Interviewer: The target is a STAS-like domain-containing protein from Weeksellaceae: MIYNLMATLYIKDFSTTPGVRSRDEGPYSGEEFRNTILEPAIRESLKSGEKIKVVLDGTLGYATSFLEEVFGGIVRSFGYDNIKRLIEVVSIQRPYYIDDVNEYMNDAKNMGRAVR

The starting antibody Fv, with heavy (HC) and light (LC) chains each numbered sequentially, is: VH: QVQLQQSDAELVKPGASVKISCKASGYIFTIYAMHWAKQKPEQGLEWIGYIQPAEGNTKYNEKFKGKATLTADKSSSTAYMQLNSLTSEDSAVYFCKRHPVGHWGQGTTLTVSS VL: DIQMTQSPASLSVSVGETVTITCRASENIDDKLAWYQQKQGKSPQLLVYAASNLADGVPSRFSGSGSGTQYSLKINSLQSEDFGSYYCQHVYTDTSTFGGGTRLEIK

The predicted pose of the binder on its target:
């Protein structure tokens, strides 16, 4: 039995009103969250093997483009196998976001292998 | 850049209490647990416990239950360790360390002298 | 709890020699092991993470190996700046424990 501490990241600590895809479109974008918070944490987890729990609860909701930029983006950056191994997504208030995130990760899996 | 800045050295009398701080910067404080370790002169590292700042939950090495109390202040990104009922056996350097690896504070020397 | 048994406790060697330090875990820790170097009066510095990956800026003369319960740190062609204390640590459970340490001294 493994008693691992899991890094825990609440998106609400970044913003309770997350924006859309790109930094150019406005504040608290998926691009900003991915580049400045999530990807640095993933790089730490690659060093340790520690999983990251990403909690979606506690915000006013998410644009589709935000979620795709974040979760599709990390798959494109690190590969599906790494993200599947390291990332656990939690959405208790709105469980349908889990399906959305899984779809974005799966779609990015095929594109990530094609992108250099 | 991740930095853990600990409070200054303390010289205290037996029976007193001390509170050592560890201010974190360069990352979101609530993501990772903060661990504490003790190192007596010319001795190895001894794990004291951790606190998860996001939820405030703690775990302690059995040897330090009742001796150490770990807290965290999310608004200031600072972890604290209070040591109670000090004796000369508590004289050591104390480190904070961010979970999981690689990020240590500079150490805080505690001297308990009668 | 997982016990980490580190050996040797001390070692006296000359510059240029090759050194191997070992850590044995009381149960499988799945490569979740780090090695640290600690100079006198300083905090520990990460050398190796995940058993075999060198931390940024660590010279290639350092290498980590092992799996399961048995792990090693090797220093090829020892340099004068490599003297100090070395510790392993598992990060497999939340009660992360350290090996007892190895003091590496110049002969």
């Amino acid at each position: 039995m493994i008693y691992n501490l899991m890094a825990t990241l609440y998106i609400k600590d970044f913003s309770t009103t997350p924006g859309v895809r790109s930094r150019d479109e406005g504040p608290y974008s998926g691009e900003e969250f991915r580049n400045t918070i999530l990807e640095p944490a993933i790089r730490e987890s690659l060093k340790s093997g520690e999983k990251i729990k990403v909690v979606l609860d506690g915000t006013l909701g998410y644009a589709t483009s935000f979620l795709e930029e974040v979760f599709g983006g990390i798959v494109r950056s690190f590969g599906y196998d790494n993200i599947k191994r390291l990332i656990e997504v939690v959405s208790i208030q709105r469980p349908y976001y889990i399906d959305d995130v899984n779809e974005y990760m799966n779609d990015a899996k095929n594109m990530g292998r094609a992108v250099r | 850049q991740v930095q853990l800045q600990q409070s200054d050295a303390e010289l205290v009398k037996p029976g007193a209490s001390v509170k050592i701080s560890c201010k974190a910067s360069g990352y979101i404080f609530t993501i990772y647990a903060m661990h504490w370790a003790k190192q007596k002169p010319e001795q190895g590292l001894e794990w004291i416990g951790y606190i998860q700042p996001a939820e405030g939950n703690t775990k302690y090495n059995e040897k330090f239950k009742g001796k150490a109390t770990l807290t965290a202040d999310k608004s200031s990104s600072t972890a604290y360790m209070q040591l109670n009922s000090l004796t000369s056996e508590d004289s050591a350097v104390y480190f904070c360390k961010r979970h999981p690896v690689g990020h240590w504070g500079q150490g805080t020397t505690l001297t308990v002298s009668s | 709890d997982i016990q980490m048994t580190q050996s040797p406790a001390s070692l006296s060697v000359s510059v240029g020699e090759t050194v191997t330090i070992t850590c044995r875990a009381s149960e499988n820790i799945d490569d979740k092991l780090a090695w640290y170097q600690q100079k006198q009066g300083k905090s520990p510095q990460l050398l190796v993470y995940a058993a075999s990956n060198l931390a940024d800026g660590v010279p290639s003369r350092f290498s980590g190996s092992g799996s399961g319960t048995q792990y090693s740190l090797k220093i090829n062609s020892l340099q004068s700046e490599d003297f100090g204390s070395y510790y392993c640590q598992h990060v497999y459970t939340d009660t992360s424990t350290f090996g007892g340490g190895t003091r590496l001294e110049i002969k």

Designer: Every structure and effect on binding here is a computational prediction, not a measurement.

Interviewer: How would you categorise HC H99F?

Designer: As strongly affinity-reducing, by prediction. HC H99, in CDR-H3, rests against target L5 and hydrogen-bonds to target E50. Phenylalanine cannot make that bond, which may be why no reliable pose emerges.

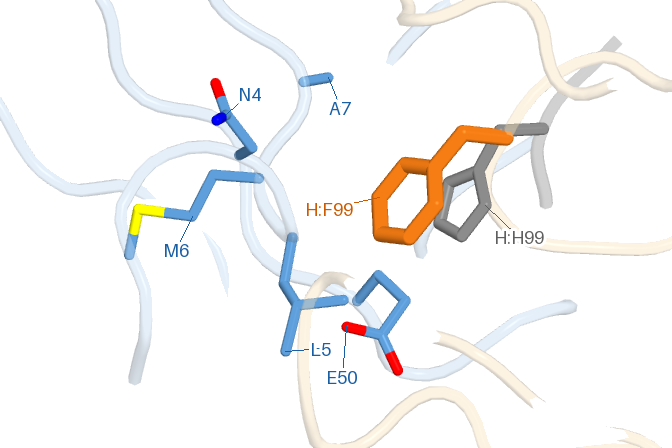
HC H99F near target L5 and E50, with the old side chain gray, the new one orange and target residues blue. In every panel, a dashed line is a polar contact in that particular model; the text counts only contacts that most of the models share.

Interviewer: How does HC Q52K with LC K32E+D94E compare with the incumbent, our best design so far?

Designer: It is predicted to bind worse. The original residues lie by target M6, G49 and L5, respectively. The variant has no dependable placement, so I cannot single out a mutation.

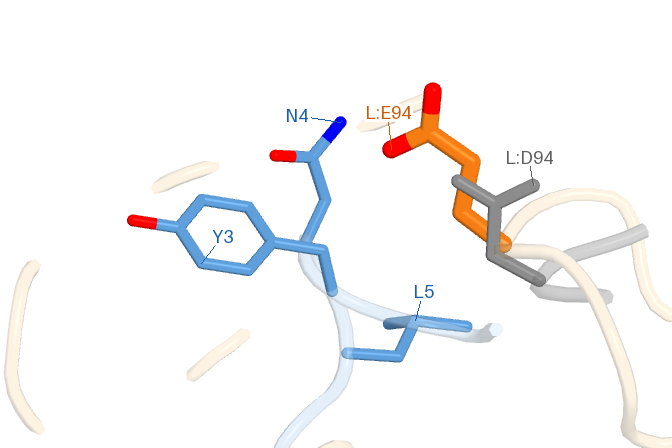
LC D94E near target Y3, N4 and L5.

Interviewer: Is LC A50Q likely to reinforce the interaction?

Designer: No, it likely leaves it about as is. This CDR-L2 alanine grazes target K47. Glutamine also reaches target S48 and G49, but just as faintly.

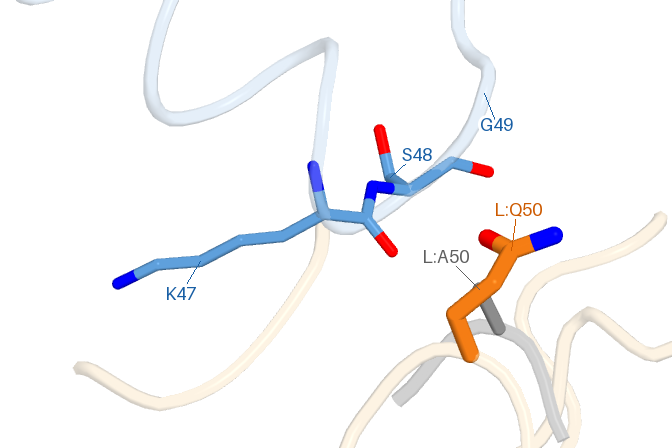
LC A50Q near target K47, S48 and G49.

Interviewer: Is binding preserved, improved or reduced by HC Y32D with LC Y92F?

Designer: Greatly reduced, in the model. The tyrosines lie against target A7 and I2, respectively, and the variant finds no convincing pose. Swapping a ring for a charge seems the harsher change, but neither is isolated.

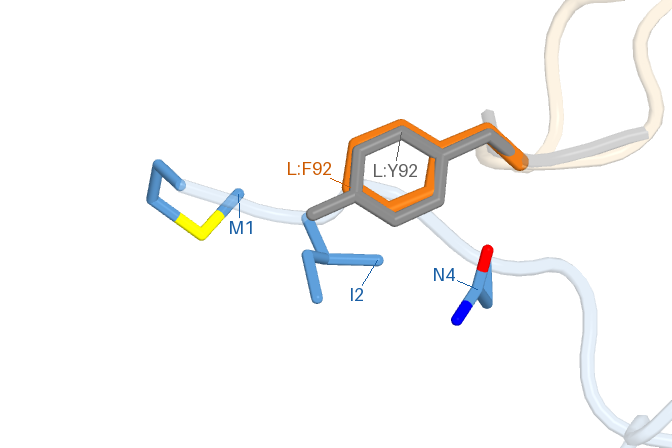
LC Y92F, overlaid on the earlier pose, near target M1, I2 and N4.

Interviewer: Would LC T93K be a step backward?

Designer: No, a predicted step forward, and it becomes the incumbent. This CDR-L3 threonine leans on target Y3, whereas lysine only brushes target L5. The benefit may be indirect: LC D94 lets go of target L5, HC H35 meets it, and HC Y50 and N57 engage target N4.

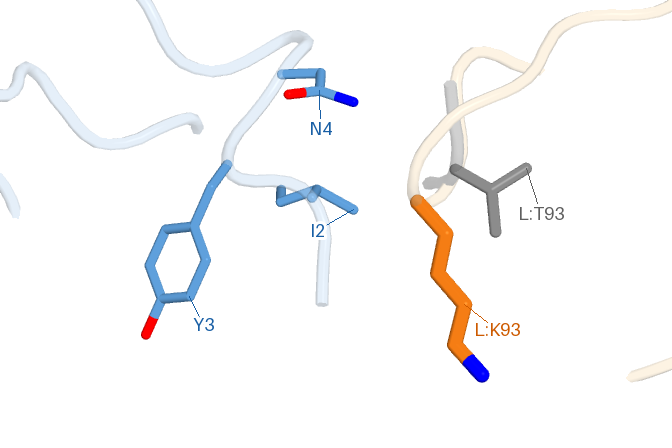
LC T93K near target I2, Y3 and N4.

Interviewer: Where would you place HC A33Y+Q52E?

Designer: It is predicted to enhance affinity, and both mutations stay. Both original residues hardly reach the target. In a shifted pose, HC Y33 in CDR-H1 covers target L5, M6 and A7, pairs backbones with M6 and hydrogen-bonds to target T8. HC E52 in CDR-H2 hydrogen-bonds to target Y10. Together they seem to secure this strand and the loop before it.

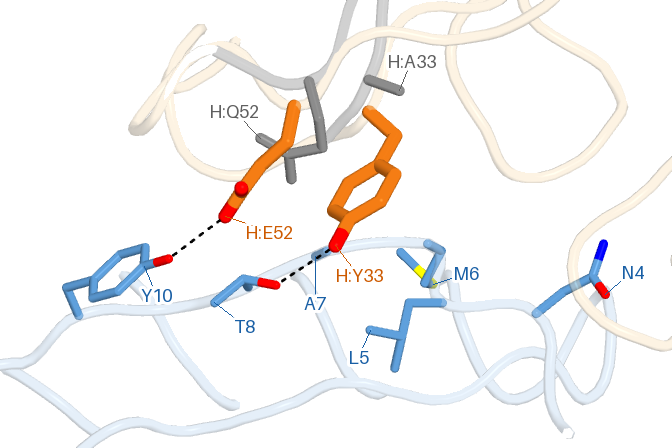
HC A33Y+Q52E near target L5, M6, A7, T8 and Y10.

Interviewer: How does HC I31L+P100E+V101R measure up?

Designer: Its modelled binding is far worse, with no trustworthy pose. HC I31 pairs backbones with target T8 and nestles against target L9, while HC P100 and V101 lie by target E50. A glutamate there might be repelled, though any of the mutations could be responsible.

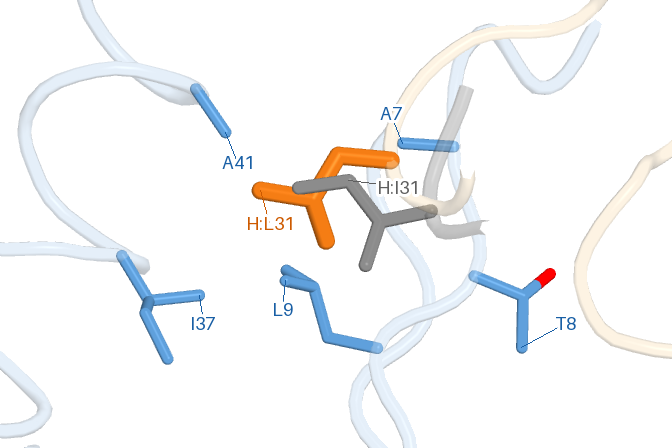
HC I31L, overlaid on the earlier pose, near target T8, L9 and I37.

Interviewer: Should HC H99G+P100T+G102L strengthen the interaction?

Designer: Yes, it likely does, and this is the new incumbent. Glycine gives up the histidine's hydrogen bond to target E50, but threonine bonds to target N4 and E50, offering a hydroxyl and backbone NH that proline lacks. Leucine adds contact with target S48, and HC H103 bonds to target E44. Several LC backbone bonds to target N4 disappear. The credit belongs to the set.

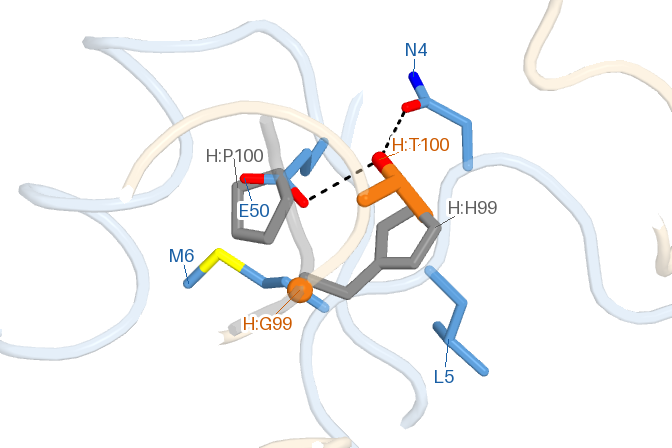
HC H99G+P100T near target N4, M6 and E50, with the old binder overlaid on the new pose.

Interviewer: What happens to binding with HC G99D?

Designer: It is predicted to fall sharply, and no clear pose remains. The glycine sits just within reach of target M6 and E50. Aspartate may repel E50 or disturb the remodelled loop.

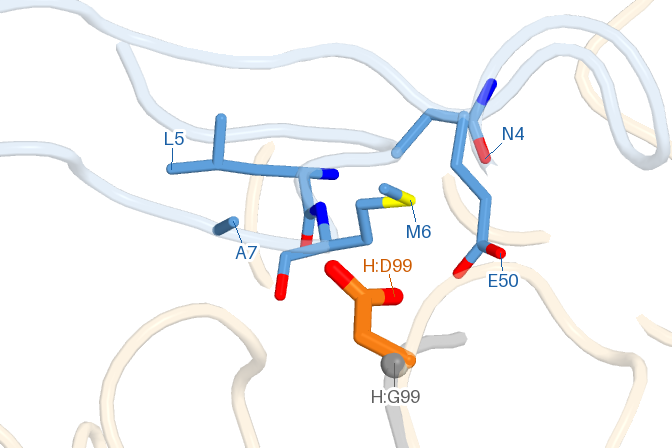
HC G99D, overlaid on the earlier pose, near target M6 and E50.

Interviewer: Is HC Y33A+E52K a setback?

Designer: Yes, computed binding worsens greatly. It removes both the ring spanning target L5 to T8 and the carboxylate bonding to target Y10. Either loss might explain why the model cannot place the binder with confidence.

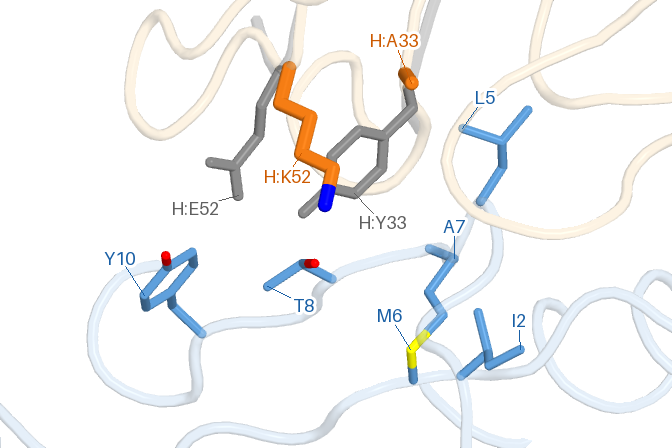
HC Y33A+E52K near target L5, M6, T8 and Y10.

Interviewer: Which category fits LC V91W?

Designer: Roughly affinity-neutral, as modelled, so valine stays. It sits against target N4, which tryptophan only skims. Backbone contacts with target L46 and I2 also go, apparently at little cost.

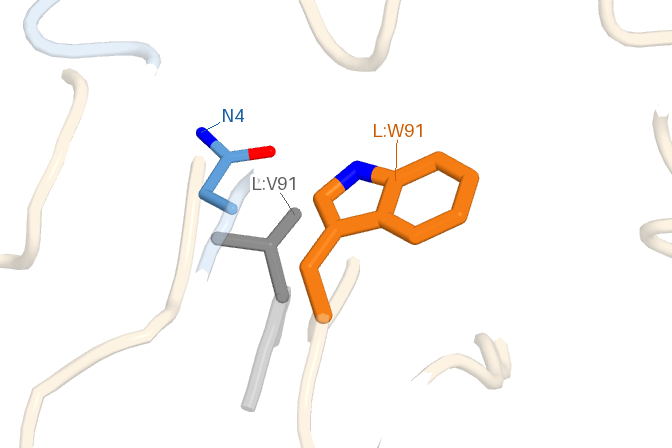
LC V91W near target N4.

Interviewer: How does HC E52K alone compare with the incumbent?

Designer: It is expected to bind far worse. Glutamate touches and hydrogen-bonds to target Y10, while lysine, unable to accept that bond, keeps no stable contact. HC E55 bonds to Y10 instead but loses its salt bridge to target K12. A new bridge from LC D56 to target K47 apparently cannot compensate.

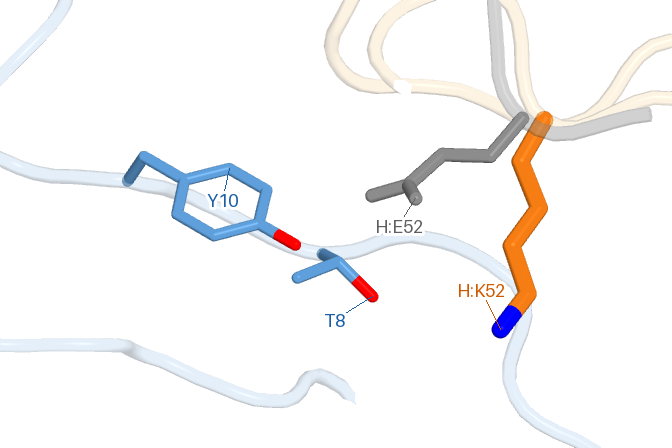
HC E52K near target T8 and Y10.

Interviewer: Is HC R98Q likely to reinforce binding?

Designer: No, it likely undermines it severely, leaving the pose uncertain. This CDR-H3 arginine forms a salt bridge with E44 on a target helix. Glutamine is shorter and uncharged, so it presumably cannot supply that anchor.

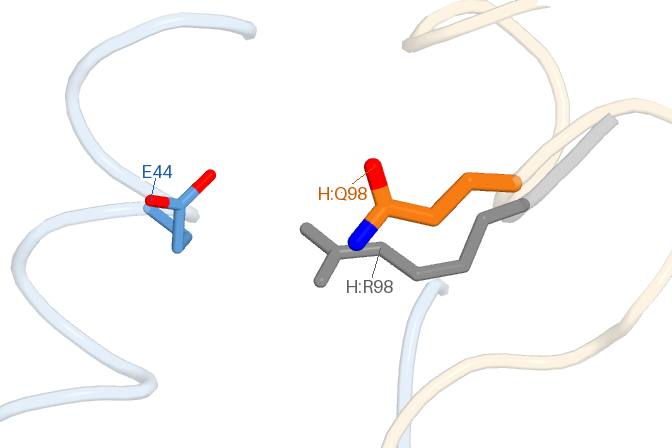
HC R98Q, overlaid on the earlier pose, near target E44.

Interviewer: Does HC I31Y+E52S+V101Y preserve, improve or reduce binding?

Designer: The prediction is a large reduction, with a shifted pose. HC Y31 keeps the contacts with target T8 and L9, and HC Y101 keeps target E50 but loses S48. Serine no longer holds target Y10, and the bridge to target K12 breaks. That echoes HC E52K, although the tyrosines may contribute.

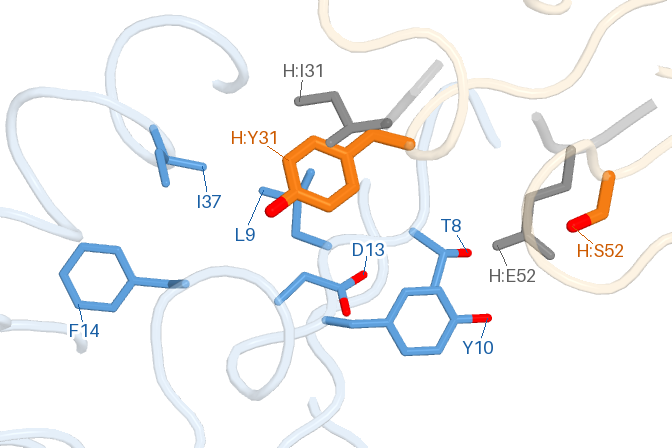
HC I31Y+E52S near target T8, L9, Y10 and I37.

Interviewer: Would HC Y33H move the design backward?

Designer: Yes, predicted binding worsens. Histidine retains the hydrogen bonds to target M6 and T8 but no longer packs against T8, and bonds from HC H103 to target E44 and LC Y49 to target L46 vanish. The larger ring seems to seat the binder better.

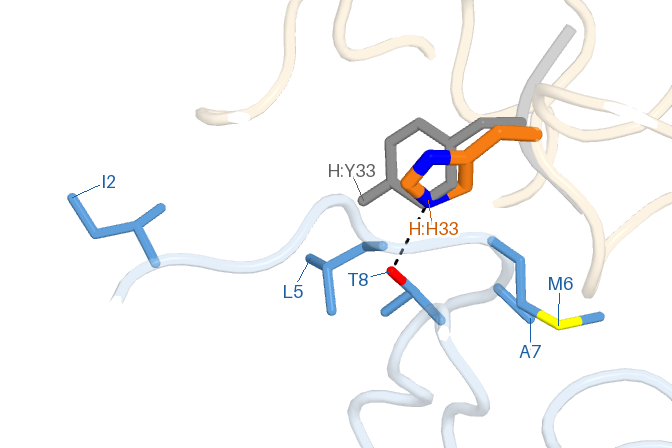
HC Y33H near target L5, M6, A7 and T8.

Interviewer: How would you class HC G99Q+L102D?

Designer: As heavily affinity-reducing in the model, with no settled pose. Glutamine adds bulk near target M6 and E50, while aspartate replaces leucine's contact with target S48 with a charge near an acidic patch. Their effects cannot be separated.

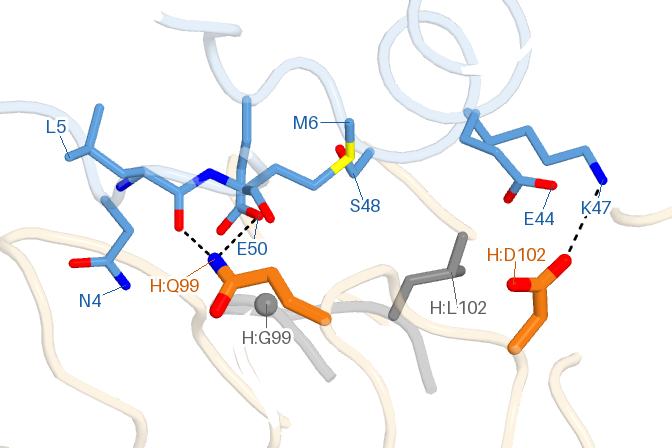
HC G99Q+L102D near target M6, E44, S48 and E50.

Interviewer: How does HC R98H fare against the incumbent?

Designer: Its predicted binding is much worse. The salt bridge to target E44 goes, histidine makes no lasting contact, and HC H103 loses E44 too. As with glutamine, the missing reach and charge probably matter.

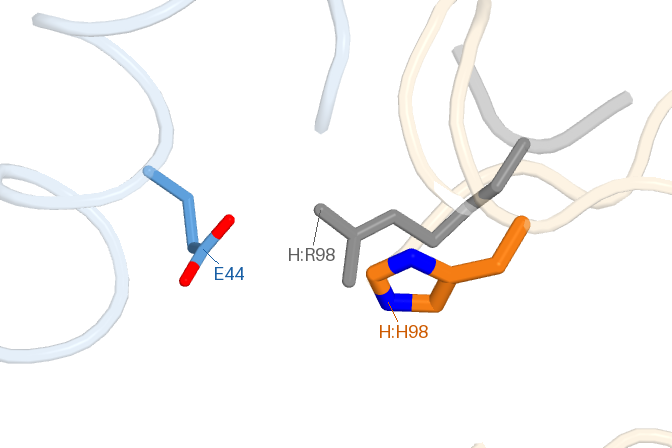
HC R98H near target E44.

Interviewer: Is LC K32Q likely to strengthen the interaction?

Designer: Yes, the model favors it, and it is kept. This CDR-L1 lysine scarcely meets target Y3, whereas glutamine hydrogen-bonds to target N4. Amides can both donate and accept, which plausibly suits that asparagine and outweighs a lost backbone bond between LC D94 and target I2.

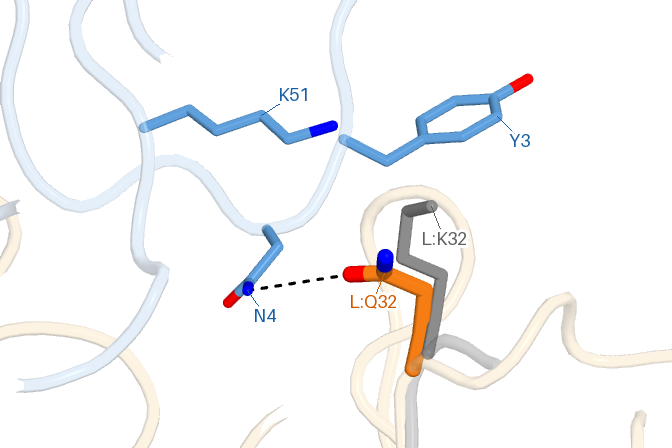
LC K32Q near target Y3, N4 and K51.

Interviewer: Which design is best overall?

Designer: The one carrying HC A33Y+Q52E+H99G+P100T+G102L and LC K32Q+T93K. It has a confidently modelled interface and is predicted to bind far better than the start: VH: QVQLQQSDAELVKPGASVKISCKASGYIFTIYYMHWAKQKPEQGLEWIGYIEPAEGNTKYNEKFKGKATLTADKSSSTAYMQLNSLTSEDSAVYFCKRGTVLHWGQGTTLTVSS VL: DIQMTQSPASLSVSVGETVTITCRASENIDDQLAWYQQKQGKSPQLLVYAASNLADGVPSRFSGSGSGTQYSLKINSLQSEDFGSYYCQHVYKDTSTFGGGTRLEIK

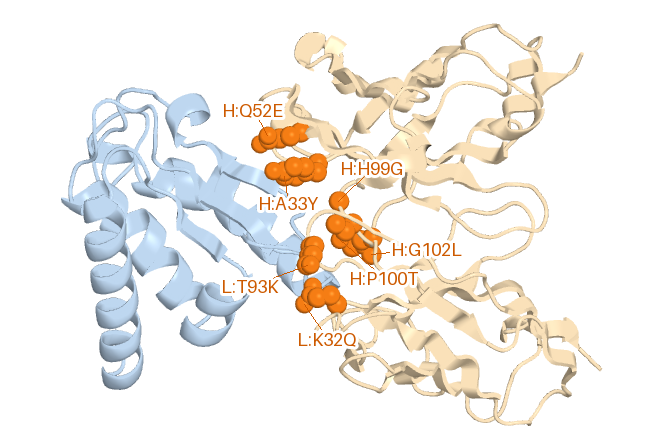
The final complex, target pale blue and binder pale orange, with side chains that differ from the start as orange spheres.

Interviewer: What does this target want from a binder?

Designer: Along target L5 to K12, the predictions favor backbone pairing through HC I31 and Y33, a large aromatic ring at HC 33, and a carboxylate at HC 52 for target Y10, with HC E55 bridging to K12. Target E44 calls for arginine's long, positive side chain at HC 98.

Target N4 and E50 suit neutral hydrogen-bonding partners, with HC T100 reaching both and LC Q32 reaching N4. The favored CDR-H3 combines that threonine with glycine at 99 and leucine at 102, against target S48.

The predictions argue against lysine at HC 52, glutamine or histidine at HC 98, aspartate at HC 99 beside target E50, and a smaller ring at HC 33. Extra bulk at LC 50 or 91 brings no expected gain.